# Shaping an Antibody Fv Against the Helicase HrpB

A glutamate projects from a helix of our target, the bacterial ATP-dependent helicase HrpB, at a site that also includes arginines and a patch of nonpolar strand residues. Our binder is an antibody Fv. The structures and binding effects that follow all come from computation, not measurement.

Target sequence: MPSGSRVRVDYADPAAPVLAVKLQETFGWADAPRVAGGRVPVLLHLLSPAGRPVAVTADLASFWRTGYPQVRAELRGRYPRHPWPEDPTTAEPTRRAAPRRR

Starting design: VH: QVQLVESGGGLVKPGGSLRLSCAASGFTFSDEAMTWIRQAPGQGLEWVSYISFDGSNTYYADSVKGRFTISRDNAKNSLFLQMNSLRVEDTAVYYCARSLFIGIFDVWGQGTTVTVSS VL: DIQMTQSPSSLSASVGDRVTITCRASQSISNKLNWYQQKPGKAPKLLIYAASYLQSGVPSRFSGSGSGTDFTLTISSLQPEDFATYYCQQFYDYTDLTFGQGTRLEIK

Computed backbone of the complex, before any changes:
């Protein structure tokens, strides 16, 4: 994982793999991961910093364009110490709040 | 059990006003975005309005902008739709719905009927 | 504005039949499509989300497929409780959610 976190794809339905991951851990990703040699995209369950459900996508590029601006506007007030870059594709992945500044 | 119950529907004349309510139970209401969706008699489903978990962000379908206002009271686990300047084409069953993930409506109420007629 | 067109508008089938309903988007929506079931006088019920992911508690005879513009809901062996109207719905544009016009499935 880009953030260094270990995550597991859920194969409870092997034709429909799911990865639950905090949104900030996907920063820097251009696309969702694929399995079965790149043939099967993984459905992302994108979570808030607190682990709450936020969004679902297997097309991360379109989510960054069409969904992320709304998510950023709605959640950055609740999670002000977490990063909310305007362009998440070039941001460093993380699952932690930024260190407190003096 | 997760439940949404709409109320406040009724018969109203064109140009009138009506306020719909949706009572939520069985989940943490203040964590969830809420949506109104309507269905005209014999017709399909139409998205009406959205409100974020804390009420800070709202969206409306073009057909209702300026006439309808979505609001919520998280202390009372309640969602509202204020409908002003009602038109005959607003006649529908109105559903409140929860979207655990954006755009996916996993829990619906049973609906409340609004009839706009002279 | 993303238009969703379902086909057929209605169909008749017998218990035990395999039934296929289609939904076409006016532009590519990736896999961002949901399927709902609605029985007369009842609220819609989520069946399938993100084209092919079965909602919890939905029988495994329901399945979904497709990506891009063309999507299919399949019922592998129709049961009496499956006679209903089915709606597709896109969530590609989070500010302009749209539903298909519905497909009514009746007893033959």
């Amino acid at each position: 994982m880009p953030s260094g976190s270990r995550v597991r794809v859920d194969y409870a339905d092997p034709a429909a793999p799911v990865l639950a991951v905090k949104l900030q851990e996907t920063f820097g990703w251009a696309d969702a991961p694929r399995v079965a040699g790149g043939r099967v995209p993984v459905l992302l369950h994108l979570l808030s910093p607190a682990g709450r459900p936020v969004a679902v996508t297997a097309d991360l590029a379109s989510f960054w364009r069409t969904g992320y601006p709304q998510v950023r506007a709605e959640l950055r007030g609740r999670y002000p110490r977490h990063p909310w870059p305007e362009d998440p594709t070039t941001a460093e992945p993380t699952r932690r709040a930024a260190p407190r500044r003096r | 059990q997760v439940q949404l119950v709409e109320s406040g529907g009724g018969l109203v004349k064109p140009g009138g006003s009506l306020r719909l309510s949706c009572a939520a139970s069985g989940f943490t209401f203040s964590d969830e975005a809420m949506t109104w969706i309507r269905q005209a008699p014999g017709q399909g489903l139409e998205w009406v309005s959205y409100i974020s978990f804390d009420g800070s962000n709202t969206y409306y379908a073009d057909s209702v902008k300026g006439r309808f206002t979505i609001s919520r009271d998280n202390a009372k686990n309640s969602l509202f739709l204020q409908m002003n300047s009602l038109r005959v084409e607003d006649t529908a069953v109105y559903y409140c719905a929860r979207s655990l993930f954006i755009g996916i409506f996993d829990v619906w109420g049973q609906g409340t009927t609004v009839t706009v007629s002279s | 504005d993303i238009q969703m067109t379902q086909s057929p508008s209605s169909l008749s089938a017998s218990v035990g039949d395999r039934v296929t309903i289609t939904c076409r988007a006016s532009q590519s929506i990736s896999n961002k499509l949901n399927w709902y079931q609605q029985k007369p006088g009842k609220a819609p019920k989520l069946l399938i989300y993100a084209a092919s992911y079965l909602q919890s508690g939905v029988p495994s005879r329901f399945s979904g497929s497709g990506s891009g513009t063309d999507f299919t809901l399949t019922i592998s062996s129709l049961q009496p409780e499956d006679f209903a109207t089915y709606y597709c719905q896109q969530f590609y544009d989070y500010t302009d959610l749209t539903f298909g016009q519905g497909t009514r499935l009746e007893i033959k």

Binder residues carry the label VH or VL, and unlabelled residues belong to the target. Numbering runs sequentially along each chain and follows no antibody scheme.

At the start, VH Tyr50 and VH Asn57 hydrogen bond to that glutamate, Glu74, while VH Asp31 forms salt bridges with Arg52 and Arg78. VH Phe101 and VL Tyr53 rest against the strands. Each round makes replacements in the incumbent, the best design so far.

## Round 1

If we make VH I102L + VL Y92M, do we lose affinity?

Result: Yes, predicted affinity falls sharply, and the starting design stays.

In the incumbent, VH Ile102 in CDR-H3 pairs its backbone with that of Val54. VL Tyr92 in CDR-L3 leans on Ser62 and hydrogen bonds to Arg65 and, through its backbone, Thr66. The variant cannot be placed reliably on the target. Leucine branches differently and methionine lacks the ring and hydroxyl, so either could be responsible.

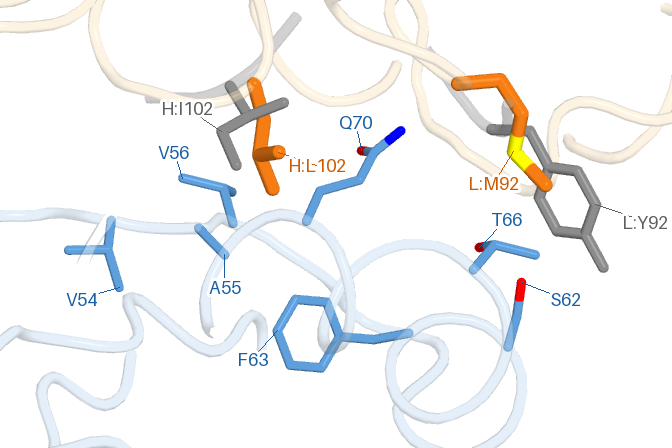
VH I102L + VL Y92M, with old side chains in gray, new ones in orange, and target residues including Val54, Ser62 and Thr66 in blue. Each close-up shows one of several predicted models, with close polar atoms joined by dashes; the discussion ignores those that don't recur across predictions.

## Round 2

Does VH N57H strengthen binding to the target?

Result: No, modelled binding gets weaker, so we keep the incumbent.

This CDR-H2 position trades its hydrogen bond to Glu74 for one to the backbone of Ala73, with the new ring touching both residues. Farther away, VL Lys32 stops packing against Thr57, VL Ala50 leaves Leu43, and VL Tyr53 loses its bond to Pro17. The cost may lie in how the whole Fv settles in this variant.

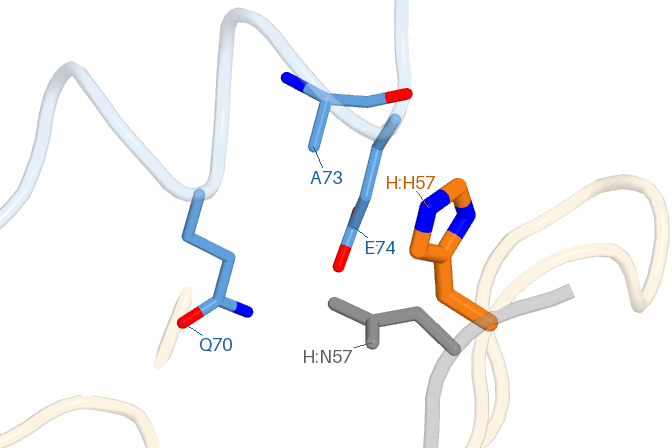
VH N57H beside Gln70, Ala73 and Glu74.

## Round 3

Does VL T95S weaken or strengthen binding?

Result: It strengthens predicted binding and gives us a new incumbent.

The replacement removes a methyl group from CDR-L3, where neither residue holds a steady target contact. Nearby, VL Tyr92 loses its backbone hydrogen bond to Thr66, and VL Tyr94 no longer rests on Thr66. These contacts do not explain the gain.

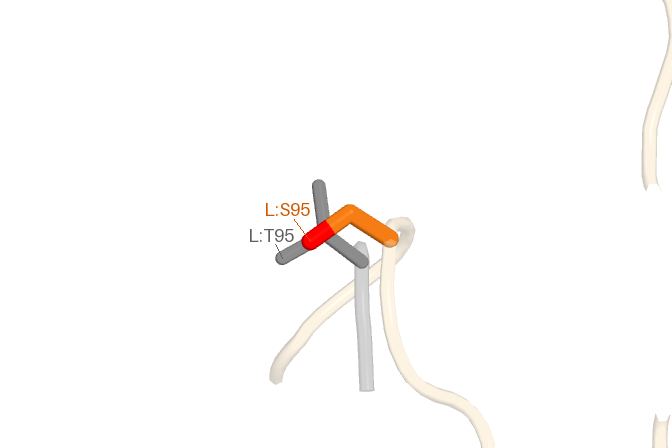
VL T95S, with no target residue close enough to draw.

## Round 4

With VH N57H + VL N31S, does the binder become less sticky toward the target?

Result: No, it is predicted to become stickier, and both replacements carry forward.

VH His57 lies against Ala73 and Glu74 without asparagine's hydrogen bond. In CDR-L1, VL Ser31 gives up faint contacts with Leu43 and Ala58, while its neighbors gain hydrogen bonds: VL Ser30 to Asp59, and VL Lys32, no longer packed against Thr57, to Ser62.

Histidine alone hurt in Round 2, so its value may depend on context. The smaller serine could let its loop settle, but VL Ser95 is also new since then, and no single replacement earns the credit.

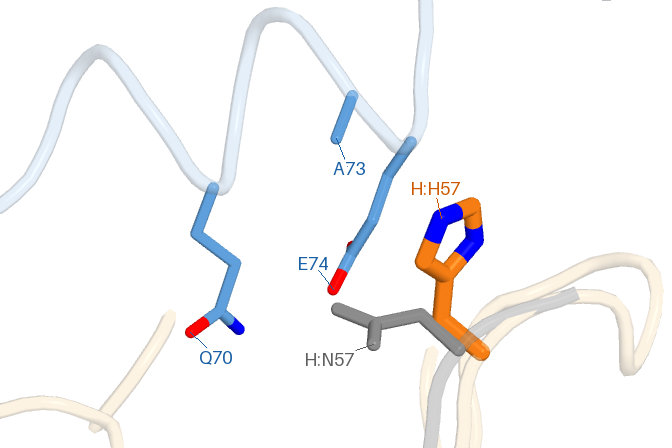
VH N57H with Gln70, Ala73 and Glu74.

## Round 5

Is the interaction likely to be reinforced by VL Y94G?

Result: No, the prediction is that it is undermined, and the incumbent stands.

VL Tyr94 covers Gly67 and Gln70 on the helix, whereas glycine only grazes Gln70. VH Ile102 gains contact with Gln70, and VL Lys32 switches its hydrogen bond from Ser62 to Thr66. Meanwhile, VL Ser30 loses packing against Asp59 and VL Tyr53 its bond to Pro17. Because Gly67 has no side chain, it plausibly leaves a space that the ring fills.

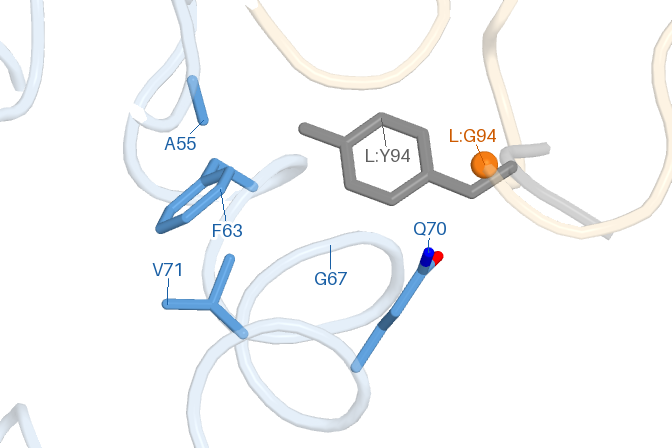
VL Y94G near Phe63, Gly67, Gln70 and Val71.

## Round 6

Rank VL Y53G against the incumbent: which binds more strongly?

Result: The incumbent does, by a wide predicted margin, and it stays.

VL Tyr53 in CDR-L2 spreads over Ala16, Val18 and Leu43 and hydrogen bonds to the Pro17 backbone. Tyrosine suits such a nonpolar patch with a polar edge. Glycine offers neither ring nor hydroxyl and loosens the backbone, which may be why no dependable binding geometry emerges.

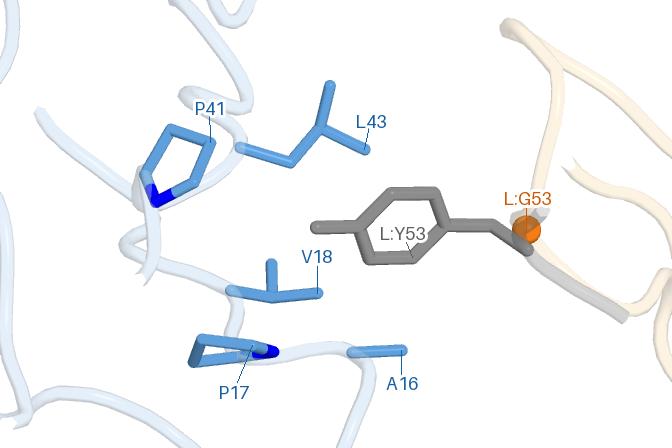
VL Y53G laid onto the earlier design's pose, near Ala16, Pro17, Val18 and Leu43.

## Round 7

If we make VH E32D, do we lose affinity?

Result: No, computed affinity is about the same, which leaves the incumbent in place.

VH Glu32 in CDR-H1 forms a salt bridge with Arg52 in the starting design but has no lasting contact in the incumbent. The shorter aspartate keeps the charge and also lacks a partner, so there seems little to lose.

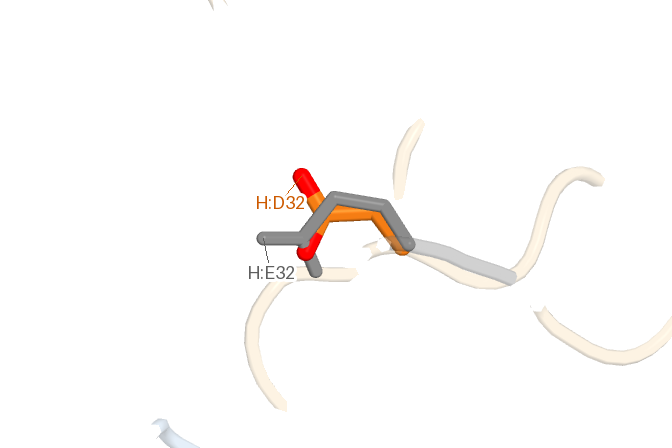
VH E32D, with no target residue near enough to show.

## Round 8

Does VL S30N + VL Y94F strengthen binding?

Result: No, predicted binding gets much weaker, and neither replacement is kept.

In the incumbent, VL Ser30 touches and hydrogen bonds to Asp59, while VL Tyr94 lies on Gly67 and Gln70. Asparagine may be too bulky beside Asp59, or phenylalanine may be a poor substitute without the hydroxyl. The variant yields no trustworthy complex, and the two effects cannot be separated.

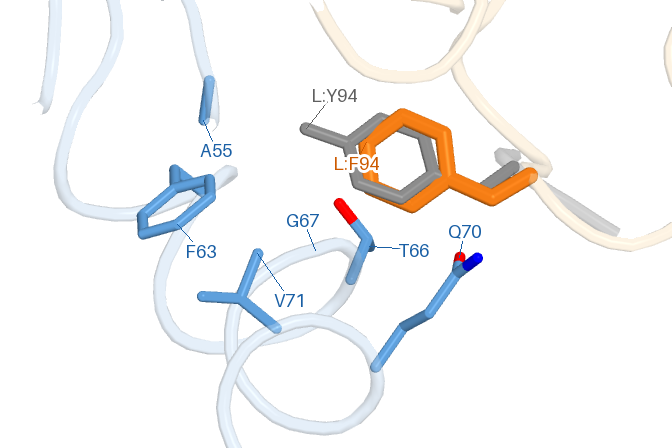
VL Y94F near Thr66, Gly67 and Gln70.

## Round 9

Does VH H57N + VH F101M weaken or strengthen binding?

Result: It greatly weakens modelled binding, so the incumbent remains.

VH Phe101 nestles among His45, Pro53, Val54, Ala55 and Val56, and VH His57 meets Ala73 and Glu74. The variant's placement is too uncertain to read contacts from. Flexible methionine may fill the strand patch less well than a flat ring. Since earlier designs accommodate VH Asn57, methionine is the likelier culprit, though it is not tested alone.

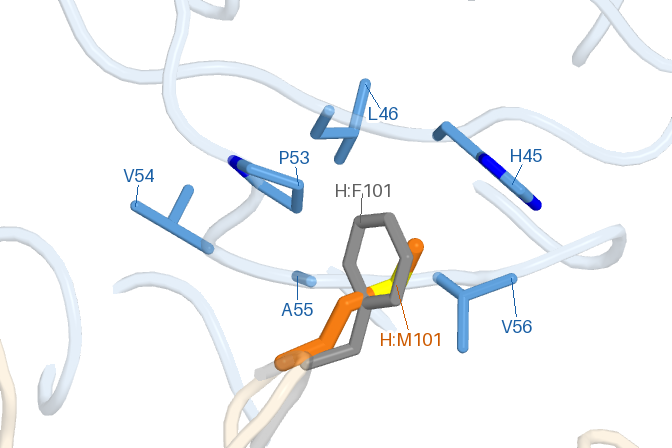
VH F101M among His45, Pro53, Val54, Ala55 and Val56.

## Round 10

With VL K32M + VL Y92H, does the binder become less sticky?

Result: Yes, it is predicted to be less sticky, and we set the pair aside.

VL Met32 cannot make lysine's hydrogen bond to Ser62 and only brushes Val56 and Thr57. VL His92 still touches Thr66 but lacks the incumbent tyrosine's hydrogen bonds to Arg65 and, by its backbone, Thr66. VL Ser30 also loses its bond to Asp59. The thinning of this polar network probably explains the decline.

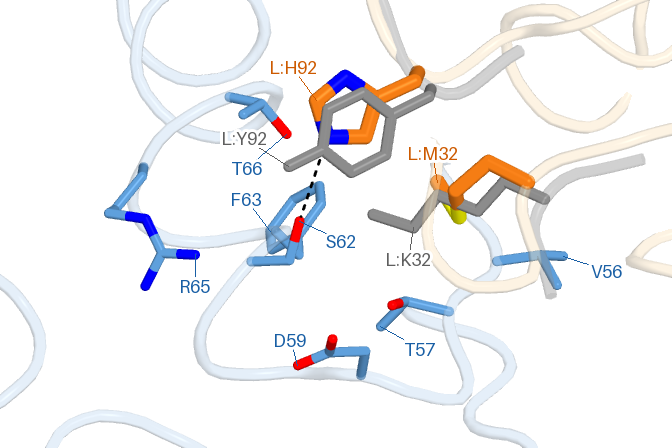
VL K32M + VL Y92H near Asp59, Ser62, Arg65 and Thr66.

## Round 11

Is the interaction likely to be reinforced by VH L100K?

Result: No, it is expected to stay much as it is, and the incumbent is unchanged.

Leucine and lysine both rest on Pro53 from this CDR-H3 position. Lysine's hydrocarbon stem can apparently supply the same nonpolar contact.

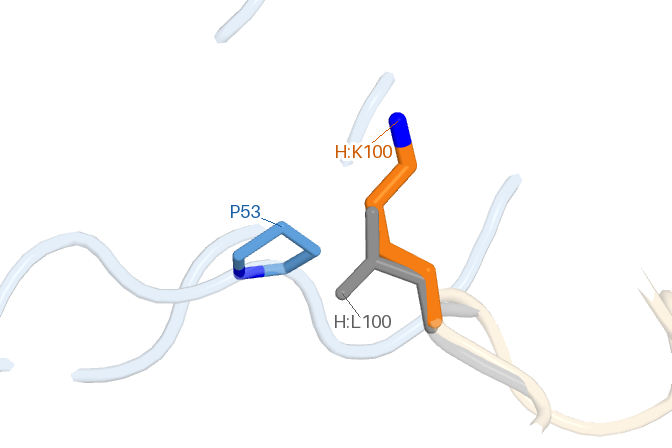
VH L100K beside Pro53.

## Round 12

Between VH I104V and the incumbent, which binds more strongly?

Result: The incumbent is predicted to, and it keeps its place.

Both side chains only skim Val56 from CDR-H3, so the contacts do not explain the loss. Isoleucine's extra carbon might help support the loop.

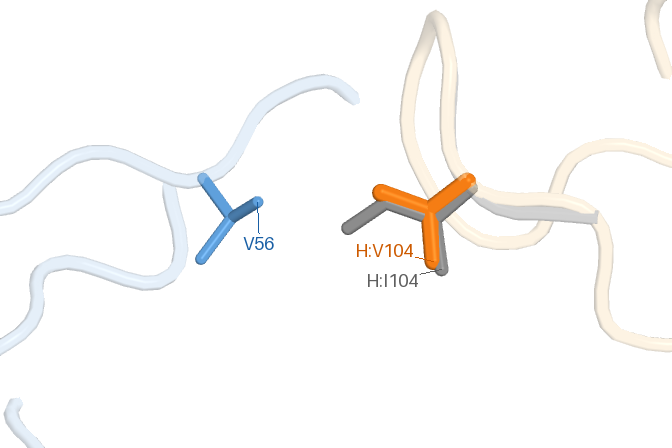
VH I104V beside Val56.

## Round 13

If we make VH L100K + VL S31T, do we lose affinity?

Result: No, predicted affinity holds roughly level, and the pair is not adopted.

VH Lys100 again preserves the contact with Pro53. VL Thr31 just reaches Ala58, where serine has no steady partner, but so faint a touch appears to add little.

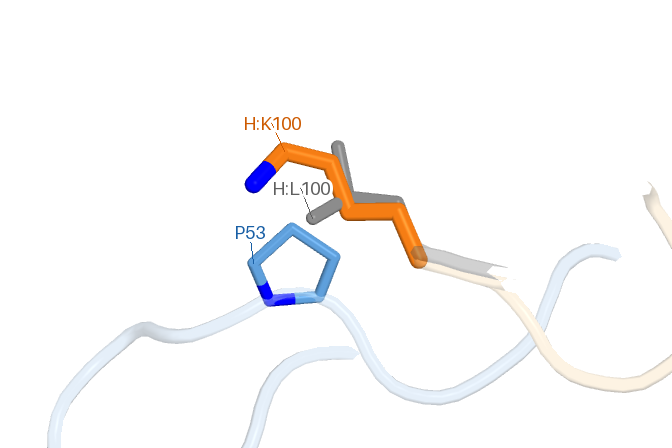
VH L100K next to Pro53.

## Round 14

Does VH L100R strengthen binding?

Result: No, computed binding stays about the same, so VH Leu100 remains.

Arginine lies against Pro53 as leucine and lysine do. Together they suggest that this position uses a stretch of hydrocarbon and is indifferent to a positive tip.

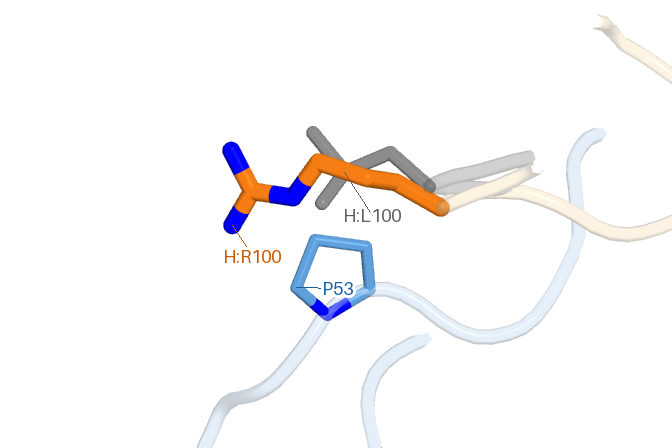
VH L100R beside Pro53.

## Round 15

Does VH Y50R + VL K32D weaken or strengthen binding?

Result: It strengthens predicted binding, and the variant becomes the incumbent.

In CDR-H2, VH Arg50 replaces tyrosine's hydrogen bond and packing at Glu74 with a salt bridge. VH Tyr59 now also touches and hydrogen bonds to Glu74. VL Asp32 barely reaches Val56 and gives up lysine's hydrogen bond to Ser62, but VL Tyr92 forms one there instead. Pairing opposite charges at Glu74 is an appealing explanation, although neither replacement is tested alone.

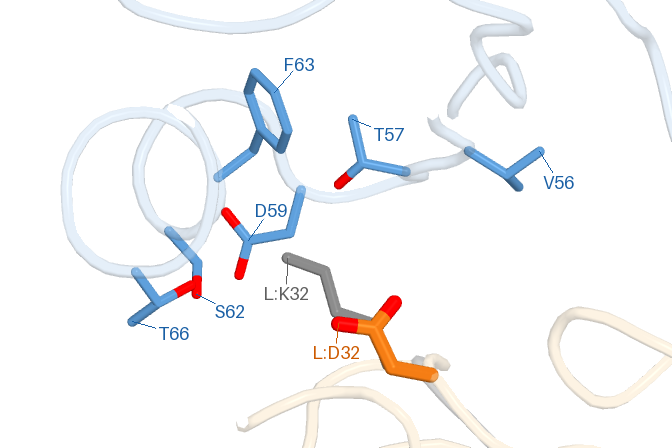
VL K32D near Val56, Thr57, Asp59 and Ser62.

## The final design

The Round 15 variant is the best overall and is predicted to bind far better than the start. It carries VH Y50R + VH N57H + VL N31S + VL K32D + VL T95S.

Final design: VH: QVQLVESGGGLVKPGGSLRLSCAASGFTFSDEAMTWIRQAPGQGLEWVSRISFDGSHTYYADSVKGRFTISRDNAKNSLFLQMNSLRVEDTAVYYCARSLFIGIFDVWGQGTTVTVSS VL: DIQMTQSPSSLSASVGDRVTITCRASQSISSDLNWYQQKPGKAPKLLIYAASYLQSGVPSRFSGSGSGTDFTLTISSLQPEDFATYYCQQFYDYSDLTFGQGTRLEIK

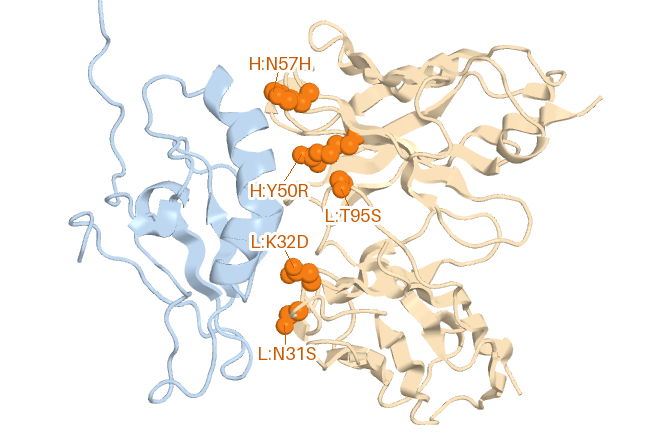
The whole final complex, with the target in pale blue, the binder in pale orange, and side chains that differ from the start as orange spheres.

## What HrpB wants from a binder

The predictions favor aromatic side chains on the target's nonpolar surfaces: VH Phe101 over the stretch from Pro53 to Val56, VL Tyr53 on Ala16, Val18 and Leu43, and VL Tyr94 against Gly67 and Gln70. They also favor keeping the backbone pairing of VH Ile102 with Val54, and VH Ile104 over valine.

Around this core, the favored design matches charges and supplies hydrogen bonds. VH Arg50, VH His57 and VH Tyr59 surround Glu74, while acidic VH Asp31 meets Arg52 and Arg78. VL Ser30 bonds to Asp59, and VL Tyr92 to Ser62. VH Leu100 is more forgiving, since lysine or arginine serves about as well.

The predictions argue against reducing the contacting tyrosines to glycine or stripping polar contacts without compensation. Even conservative-looking pairs can cost much predicted affinity, and a replacement that hurts alone can belong to a better combination, so each is best judged in the design that will carry it.